Researcher: Which surface of the target does the binder cover? The target is a bacterial HTH-type transcriptional regulator-like protein, possibly a single domain of it, and the design is an 80-residue minibinder.

Target sequence: MMKFRHLRYFVAVAEELNFTHAAERLNMAQPPLSQQTKQMEDDLGTILIERGSRPMRLTRAGGAMLEHATRIW

Starting binder: MTLREQIAALREQVNKIDPESAGRPEENPAETARLVRAAADSLDDELRERVSSDRARYLLLSFMLALLEDVLEAAEEEAQ

Predicted structure:
């Protein structure tokens, strides 16, 4: 099941649309942030972040998740 | 476990909690947000004791359920 801590990480990535900037905001290193975000996608069985696009953007599922999450943070 | 299975499991957990004792999320959105954040921090830290009431657990699980239902719907729409 998705952990709530991982949702906080996702919000930072989705708002910054840049893994390095999100990691700085969270005071953590970028590789573990990227890995935990990927793990969340694997646990859910869906892609939330289109990493290959420039600029980086969210999928529709990623957008839905962000919309709910911003009601809490 | 698939997202649909995760949603079903979460709905089952929510159904075990009496909504009358928990209150409605929409009645006080700011309080709901605060309680959801507090309960989630406790669960993620693997606390030995449930310090939150059924209210905080209900609000957290209900938030997660609504979030995952919309995520699933969006993923299915994109697949069409």
């Amino acid at each position: 099941m998705m952990k709530f801590r991982h949702l906080r990480y996702f919000v930072a990535v989705a708002e910054e649309l840049n893994f390095t900037h999100a990691a700085e905001r969270l005071n953590m290193a970028q590789p573990p942030l990227s890995q935990q975000t990927k793990q969340m996608e694997d646990d859910l069985g869906t892609i939330l972040i289109e990493r290959g696009s420039r600029p980086m953007r969210l999928t529709r599922a990623g957008g839905a998740m962000l919309e709910h999450a911003t009601r809490i943070w | 476990m698939t997202l649909r299975e995760q949603i079903a499991a979460l709905r089952e957990q929510v159904n075990k909690i009496d909504p009358e004792s928990a209150g409605r999320p929409e009645e006080n959105p700011a309080e709901t947000a605060r309680l959801v954040r507090a309960a989630a921090d406790s669960l993620d830290d693997e606390l030995r004791e449930r310090v939150s009431s059924d209210r905080a657990r209900y609000l957290l699980l209900s938030f997660m359920l609504a979030l995952l239902e919309d995520v699933l719907e969006a993923a299915e729409e994109e697949a069409q």

Modeller: It covers a mostly hydrophobic patch formed by the target's Met1, Met2, Phe4, Leu7, Met65, His68, Ile72 and Trp73, along with the charged Arg8 and Arg60. The binder's second and third helices supply most of the contacts. Every structure and binding change here is computed, not measured.

Researcher: Take each candidate against the baseline, the best design so far. What do Val36Met and Phe63Val do together?

Modeller: They give a predicted loss. Phe63, on the binder's third helix, lies against the target's Phe4, Leu7, His68 and Ile72, whereas valine reaches only Ile72. On the second helix, Val36 meets target Phe4 and Ile72, but methionine just grazes Ile72. Poorer hydrophobic coverage is the likely cause, though the two edits cannot be separated.

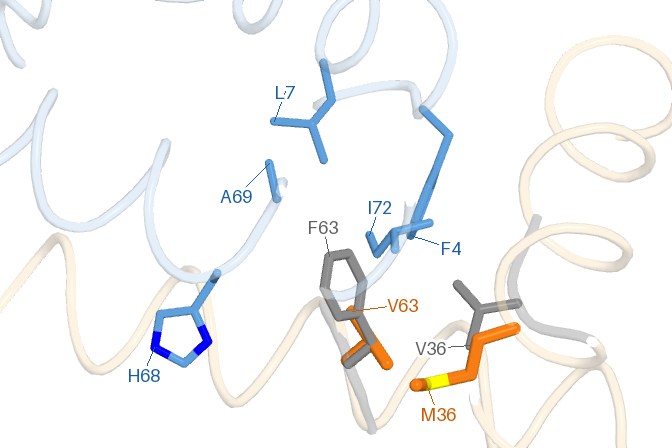
Phe63Val and Val36Met, with old side chains gray, new ones orange, and target Phe4, Leu7, His68 and Ile72 blue. In every panel, a dashed line is a polar contact in that particular model; the discussion ignores those that don't recur across predictions.

Researcher: What about Arg37Tyr, on the second helix?

Modeller: It is predicted to diminish binding sharply. Arg37 hydrogen-bonds to the backbone of target Ile72 and rests against Ile72 and Trp73. The tyrosine variant cannot be placed reliably, so what replaces those contacts is unknown.

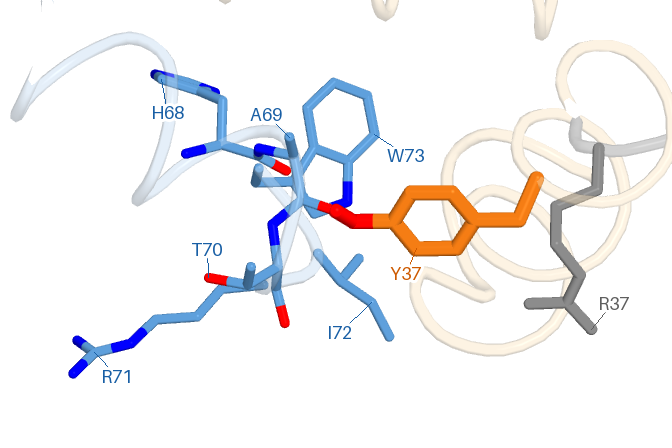
Arg37Tyr beside target His68 through Trp73.

Researcher: And Arg37Trp?

Modeller: That is computed to be strongly unfavorable, again without a trustworthy bound structure. A rigid ring may be unable to copy the way arginine reaches the backbone of target Ile72.

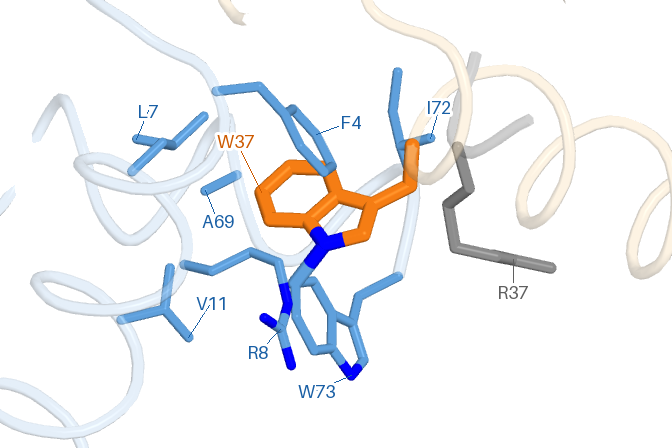
Arg37Trp with target Phe4, Arg8, Ile72 and Trp73.

Researcher: How does Thr32Leu fare, on the same helix?

Modeller: It brings a predicted gain and joins the baseline. Threonine has no consistent target contact, while leucine brushes target Arg71; elsewhere, binder Ala74 loses touch with target Ala61. These contacts hardly explain the gain. Leucine generally suits a helix better than threonine, which may contribute.

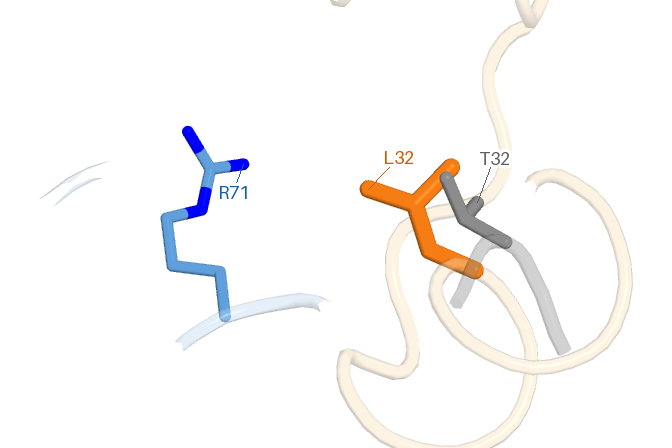
Thr32Leu near target Arg71.

Researcher: What happens with Arg37Lys?

Modeller: The modelled interaction gets much weaker, and the binder's placement is uncertain. Lysine keeps the positive charge, so charge alone seems insufficient. Arginine's longer reach and flat guanidinium group may matter for bonding to the target backbone and lying against target Trp73.

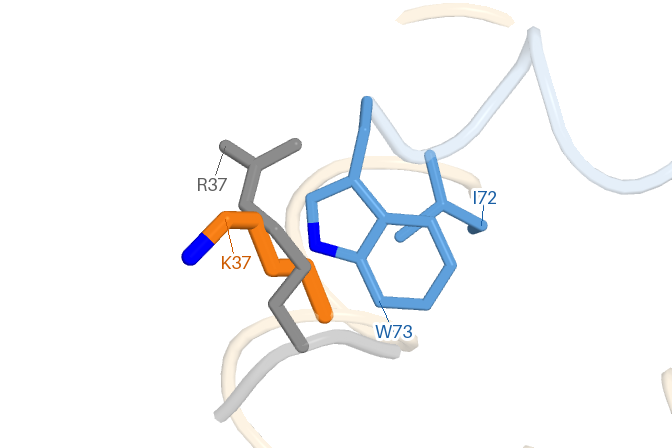
Arg37Lys next to target Ile72 and Trp73.

Researcher: And Ala74Glu, on the third helix?

Modeller: A large predicted loss. Alanine touches target Arg60; glutamate keeps that contact, forms a salt bridge with it and also meets target Ala61 and Ala64. The contacts do not account for the result. Perhaps stripping water from a carboxylate in a tight spot costs more than the bridge returns.

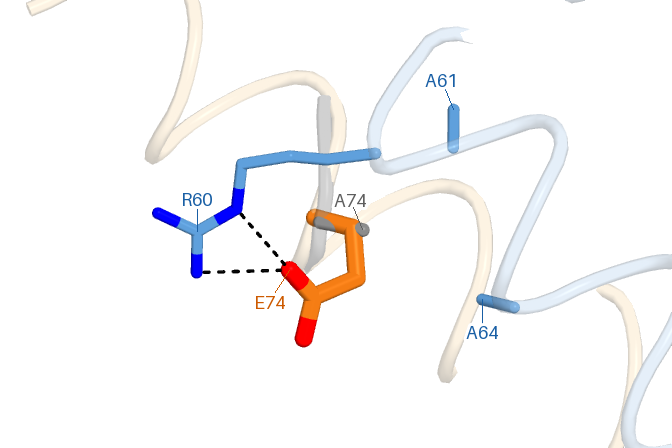
Ala74Glu with target Arg60, Ala61 and Ala64.

Researcher: What does Leu67His do?

Modeller: It is predicted to be very damaging. Leu67, on the third helix, nestles among target Leu7, Met65 and His68. No dependable arrangement emerges for histidine, but a polar ring is plausibly a poor match for that largely nonpolar site.

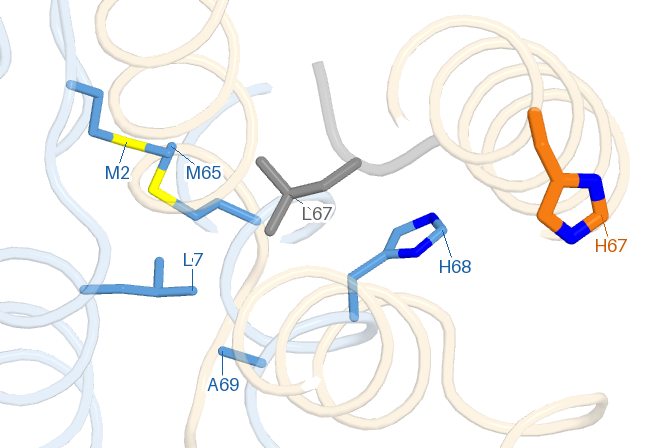
Leu67His, with the variant overlaid on the earlier design's pose, among target Leu7, Met65 and His68.

Researcher: How about Ile7Val together with Arg48Tyr?

Modeller: This candidate is predicted to boost binding greatly, and both edits are carried forward. Position 7, on the first helix, has no stable target contact with either side chain. Neither does Arg48, in a loop, but tyrosine there lies against target Met1 and Phe4. Binder Ala39 also gains contact with target Phe4, and Ala40 with target Arg8 and Trp73. An aromatic ring extending the hydrophobic interface is an appealing explanation, although no candidate isolates it from Ile7Val.

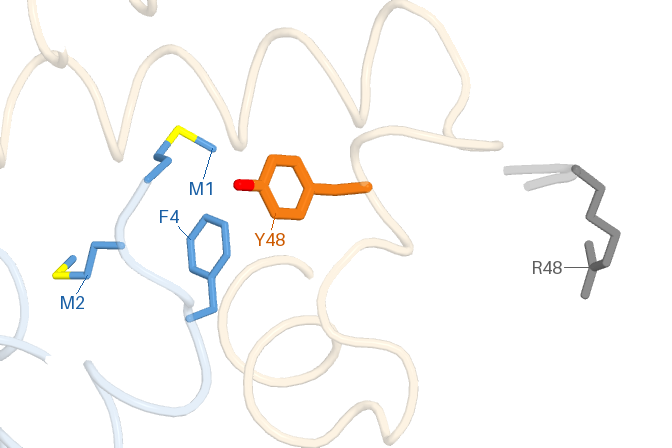
Arg48Tyr, with the old binder overlaid on the new pose, beside target Met1, Met2 and Phe4.

Researcher: How does Leu67Phe compare with that baseline?

Modeller: It is computed to be highly unfavorable. Leucine fits against target Leu7, Met65 and His68, while the phenylalanine variant yields no reliable complex. Since phenylalanine is also hydrophobic, size and shape probably matter here as well.

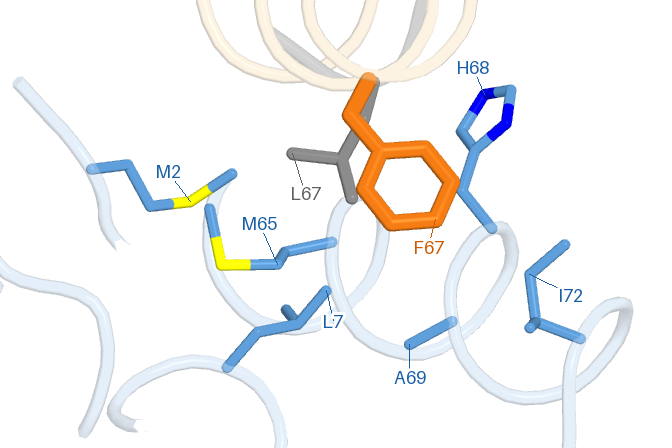
Leu67Phe among target Met2, Leu7, Met65 and His68.

Researcher: What is the prediction for Arg37Leu?

Modeller: A large loss in computed binding. Leucine still touches target Trp73, but its side chain cannot hydrogen-bond to the backbone of Ile72. Binder Ala40 also parts from Trp73, and binder Asp45 loses a salt bridge to target Arg5. Hydrophobic contact alone apparently cannot replace arginine here.

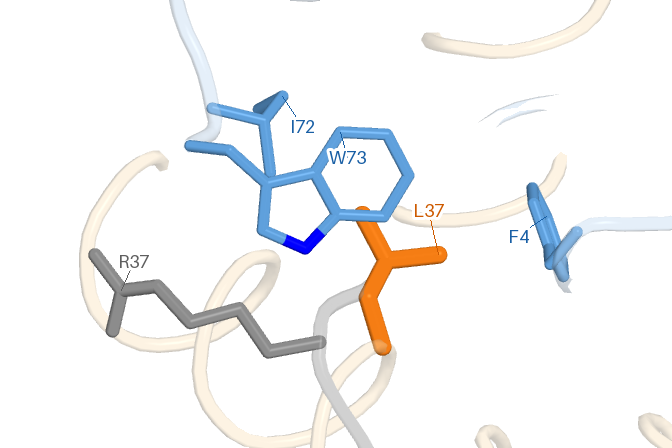
Arg37Leu with target Phe4, Ile72 and Trp73.

Researcher: And Leu10Tyr combined with Leu67Glu?

Modeller: The modelled interaction gets weaker. On the first helix, tyrosine keeps Leu10's contact with target Met1 and adds a hydrogen bond to the backbone of target Met2. Glutamate at 67 still meets target Met65 and His68 and bonds to the backbone of Ala69, but no longer reaches Leu7. Burying a charge in that nonpolar site may outweigh the new bonds, though either edit could be responsible.

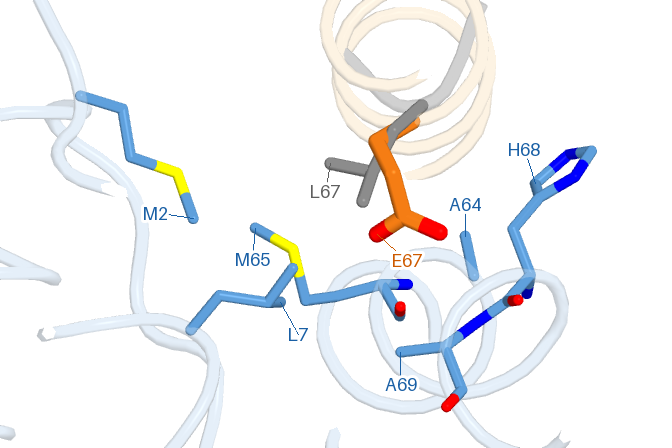
Leu67Glu with target Leu7, Met65, His68 and Ala69.

Researcher: What comes of Asp70Thr, on the third helix?

Modeller: It is predicted to diminish binding steeply. Aspartate both touches target His68 and hydrogen-bonds to it. Threonine sits against target His68 and Ala64 but lacks that bond. Other contacts vanish too, including binder Asp45's salt bridge with target Lys3 and binder Tyr48's contact with target Phe4. The bond to histidine may help hold the whole binder in position.

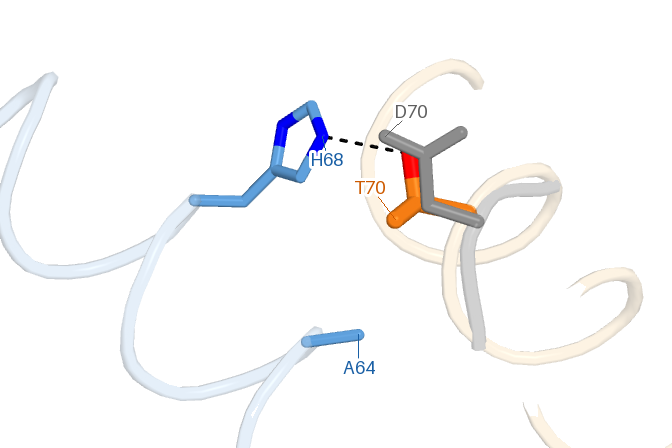
Asp70Thr beside target Ala64 and His68.

Researcher: How do Ala33Met and Leu67Ile do as a pair?

Modeller: Together they are computed to be unfavorable. Position 33, on the second helix, touches target Ile72 as either alanine or methionine. Isoleucine at 67 retains target Met65 and His68 but misses Leu7, and binder Phe63 slips off His68. Branching closer to the backbone may fill the site less well, but the methionine could share the blame.

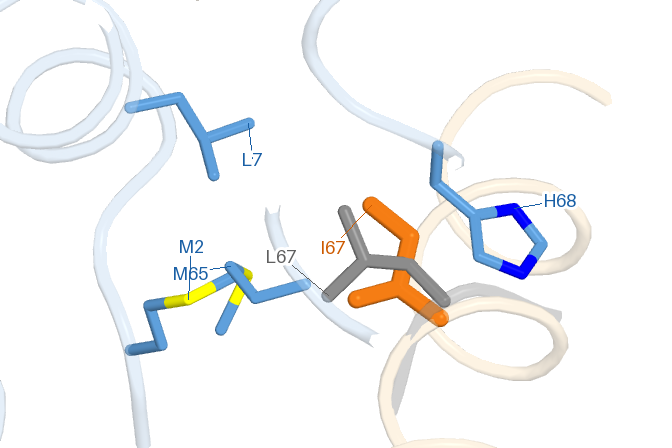
Leu67Ile near target Met2, Leu7, Met65 and His68.

Researcher: What about Ala75Leu?

Modeller: The predicted loss is severe. Ala75, late in the third helix, makes only glancing contact with target Thr46 and Ala61. With leucine, the bound arrangement is too uncertain to read. There may simply be too little room for a larger side chain.

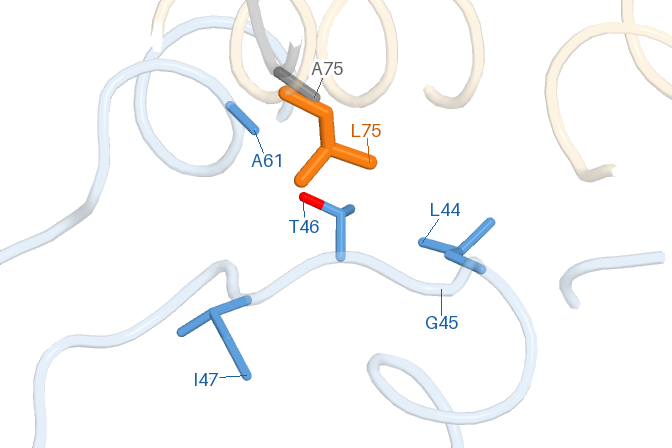
Ala75Leu, with the variant overlaid on the earlier design's pose, near target Leu44, Thr46 and Ala61.

Researcher: And Leu47Pro, in the loop beside binder Tyr48?

Modeller: It is predicted to be advantageous and enters the baseline. Leucine has no lasting contact with the target, whereas proline rests on target Phe4. Binder Gln6 gains contact with target Met1 and a hydrogen bond to the backbone of Met2, and binder Leu32 reaches target Ile72, while binder Leu10 leaves Met1. Proline restricts the backbone, so it may steady the loop while presenting a nonpolar ring to the phenylalanine.

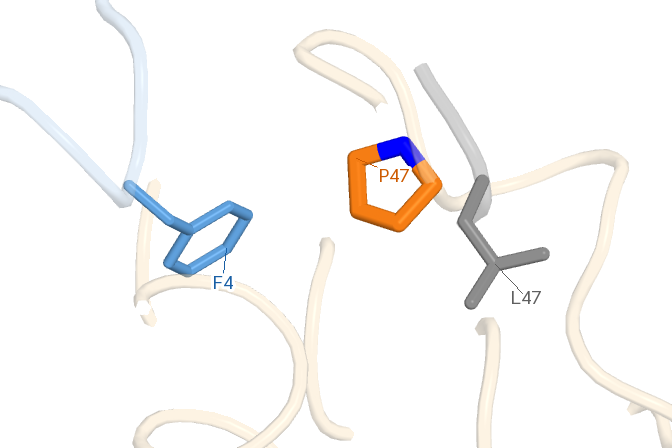
Leu47Pro next to target Phe4.

Researcher: What happens when Arg37Glu comes with Glu78Asn?

Modeller: That candidate is predicted to diminish binding. Glutamate at 37 gives up the bond to the backbone of target Ile72, but stays against target Trp73, hydrogen-bonds to it and forms a salt bridge with target Arg8. On the third helix, Glu78 lies against target Arg60 and bonds to its backbone, while asparagine only skims it. The new polar contacts may partly offset the two lost backbone bonds, though each edit's share is unknown.

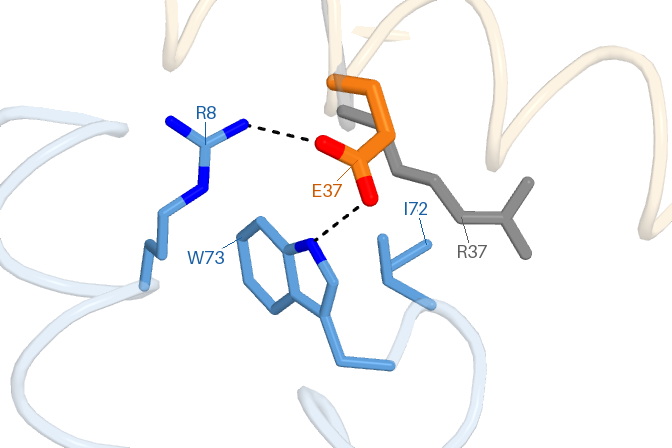
Arg37Glu with target Arg8, Ile72 and Trp73.

Researcher: And Glu78Asp by itself?

Modeller: It is predicted to be tolerated, with essentially no change, so the baseline keeps glutamate. Aspartate preserves both the contact with target Arg60 and the bond to its backbone, and adds a bond to the backbone of target Ala61. A carboxylate of either length seems to serve.

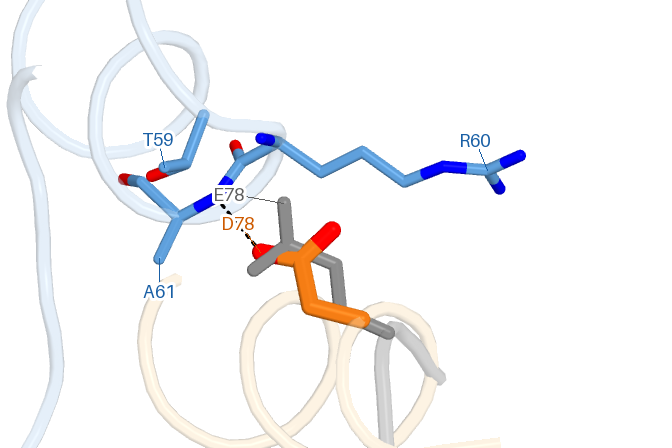
Glu78Asp beside target Thr59, Arg60 and Ala61.

Researcher: How does Met64Glu fare, on the third helix?

Modeller: The modelled interaction weakens. Methionine lies against target Met2 and Phe4. Glutamate touches target Met1 and Met2 and bonds to the backbone of Met2, but leaves Phe4, and binder Gln6 loses its own bond to Met2. Trading nonpolar cover of the phenylalanine for a charged group is the probable cost.

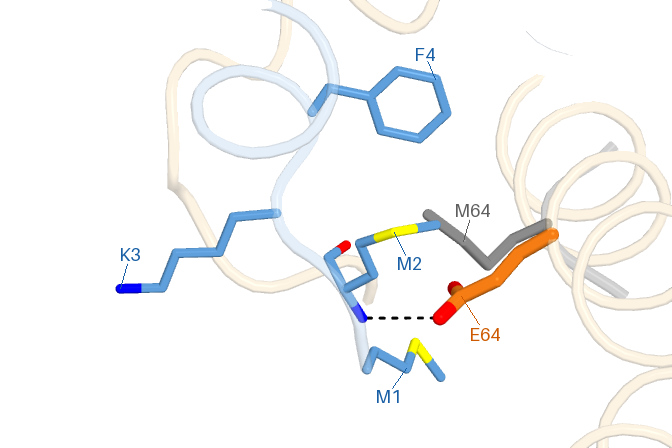
Met64Glu with target Met1, Met2, Lys3 and Phe4.

Researcher: Which design comes out best overall?

Modeller: The one carrying Ile7Val, Thr32Leu, Leu47Pro and Arg48Tyr. It is predicted to bind far better than the start, and its interface is modelled with confidence.

Final binder: MTLREQVAALREQVNKIDPESAGRPEENPAELARLVRAAADSLDDEPYERVSSDRARYLLLSFMLALLEDVLEAAEEEAQ

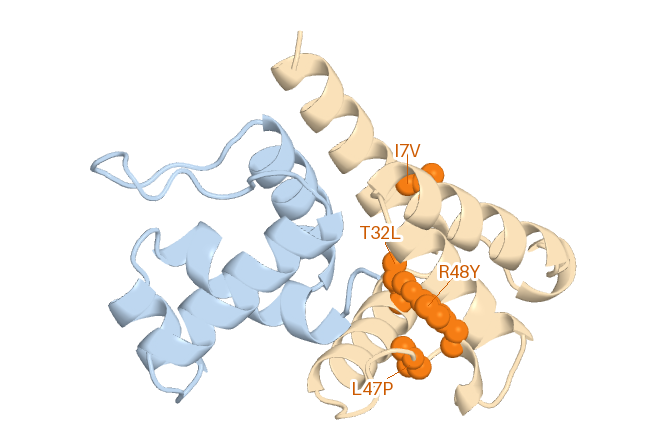
The whole final complex, with the target pale blue, the binder pale orange and the side chains that differ from the start as orange spheres.

Researcher: So what does this target want from a binder?

Modeller: The predictions favor close nonpolar cover of target Phe4, Leu7 and Ile72, supplied by binder Val36, Leu60, Phe63, Met64 and Leu67. They also favor extending that cover with proline at 47 and leucine at 32, and with tyrosine at 48, which is only seen alongside valine at 7.

Around that core, they favor particular polar side chains on the binder: arginine at 37 for the backbone of target Ile72, aspartate at 70 for target His68, and either acidic residue at 78 for the backbone of target Arg60. Binder positions 74 and 75 appear best kept as alanine.

The predictions argue against replacing Arg37, putting a ring at 67 or placing a charge in the nonpolar core. An added hydrogen bond or salt bridge is no assurance of a predicted gain, especially where hydrophobic contact is given up for it.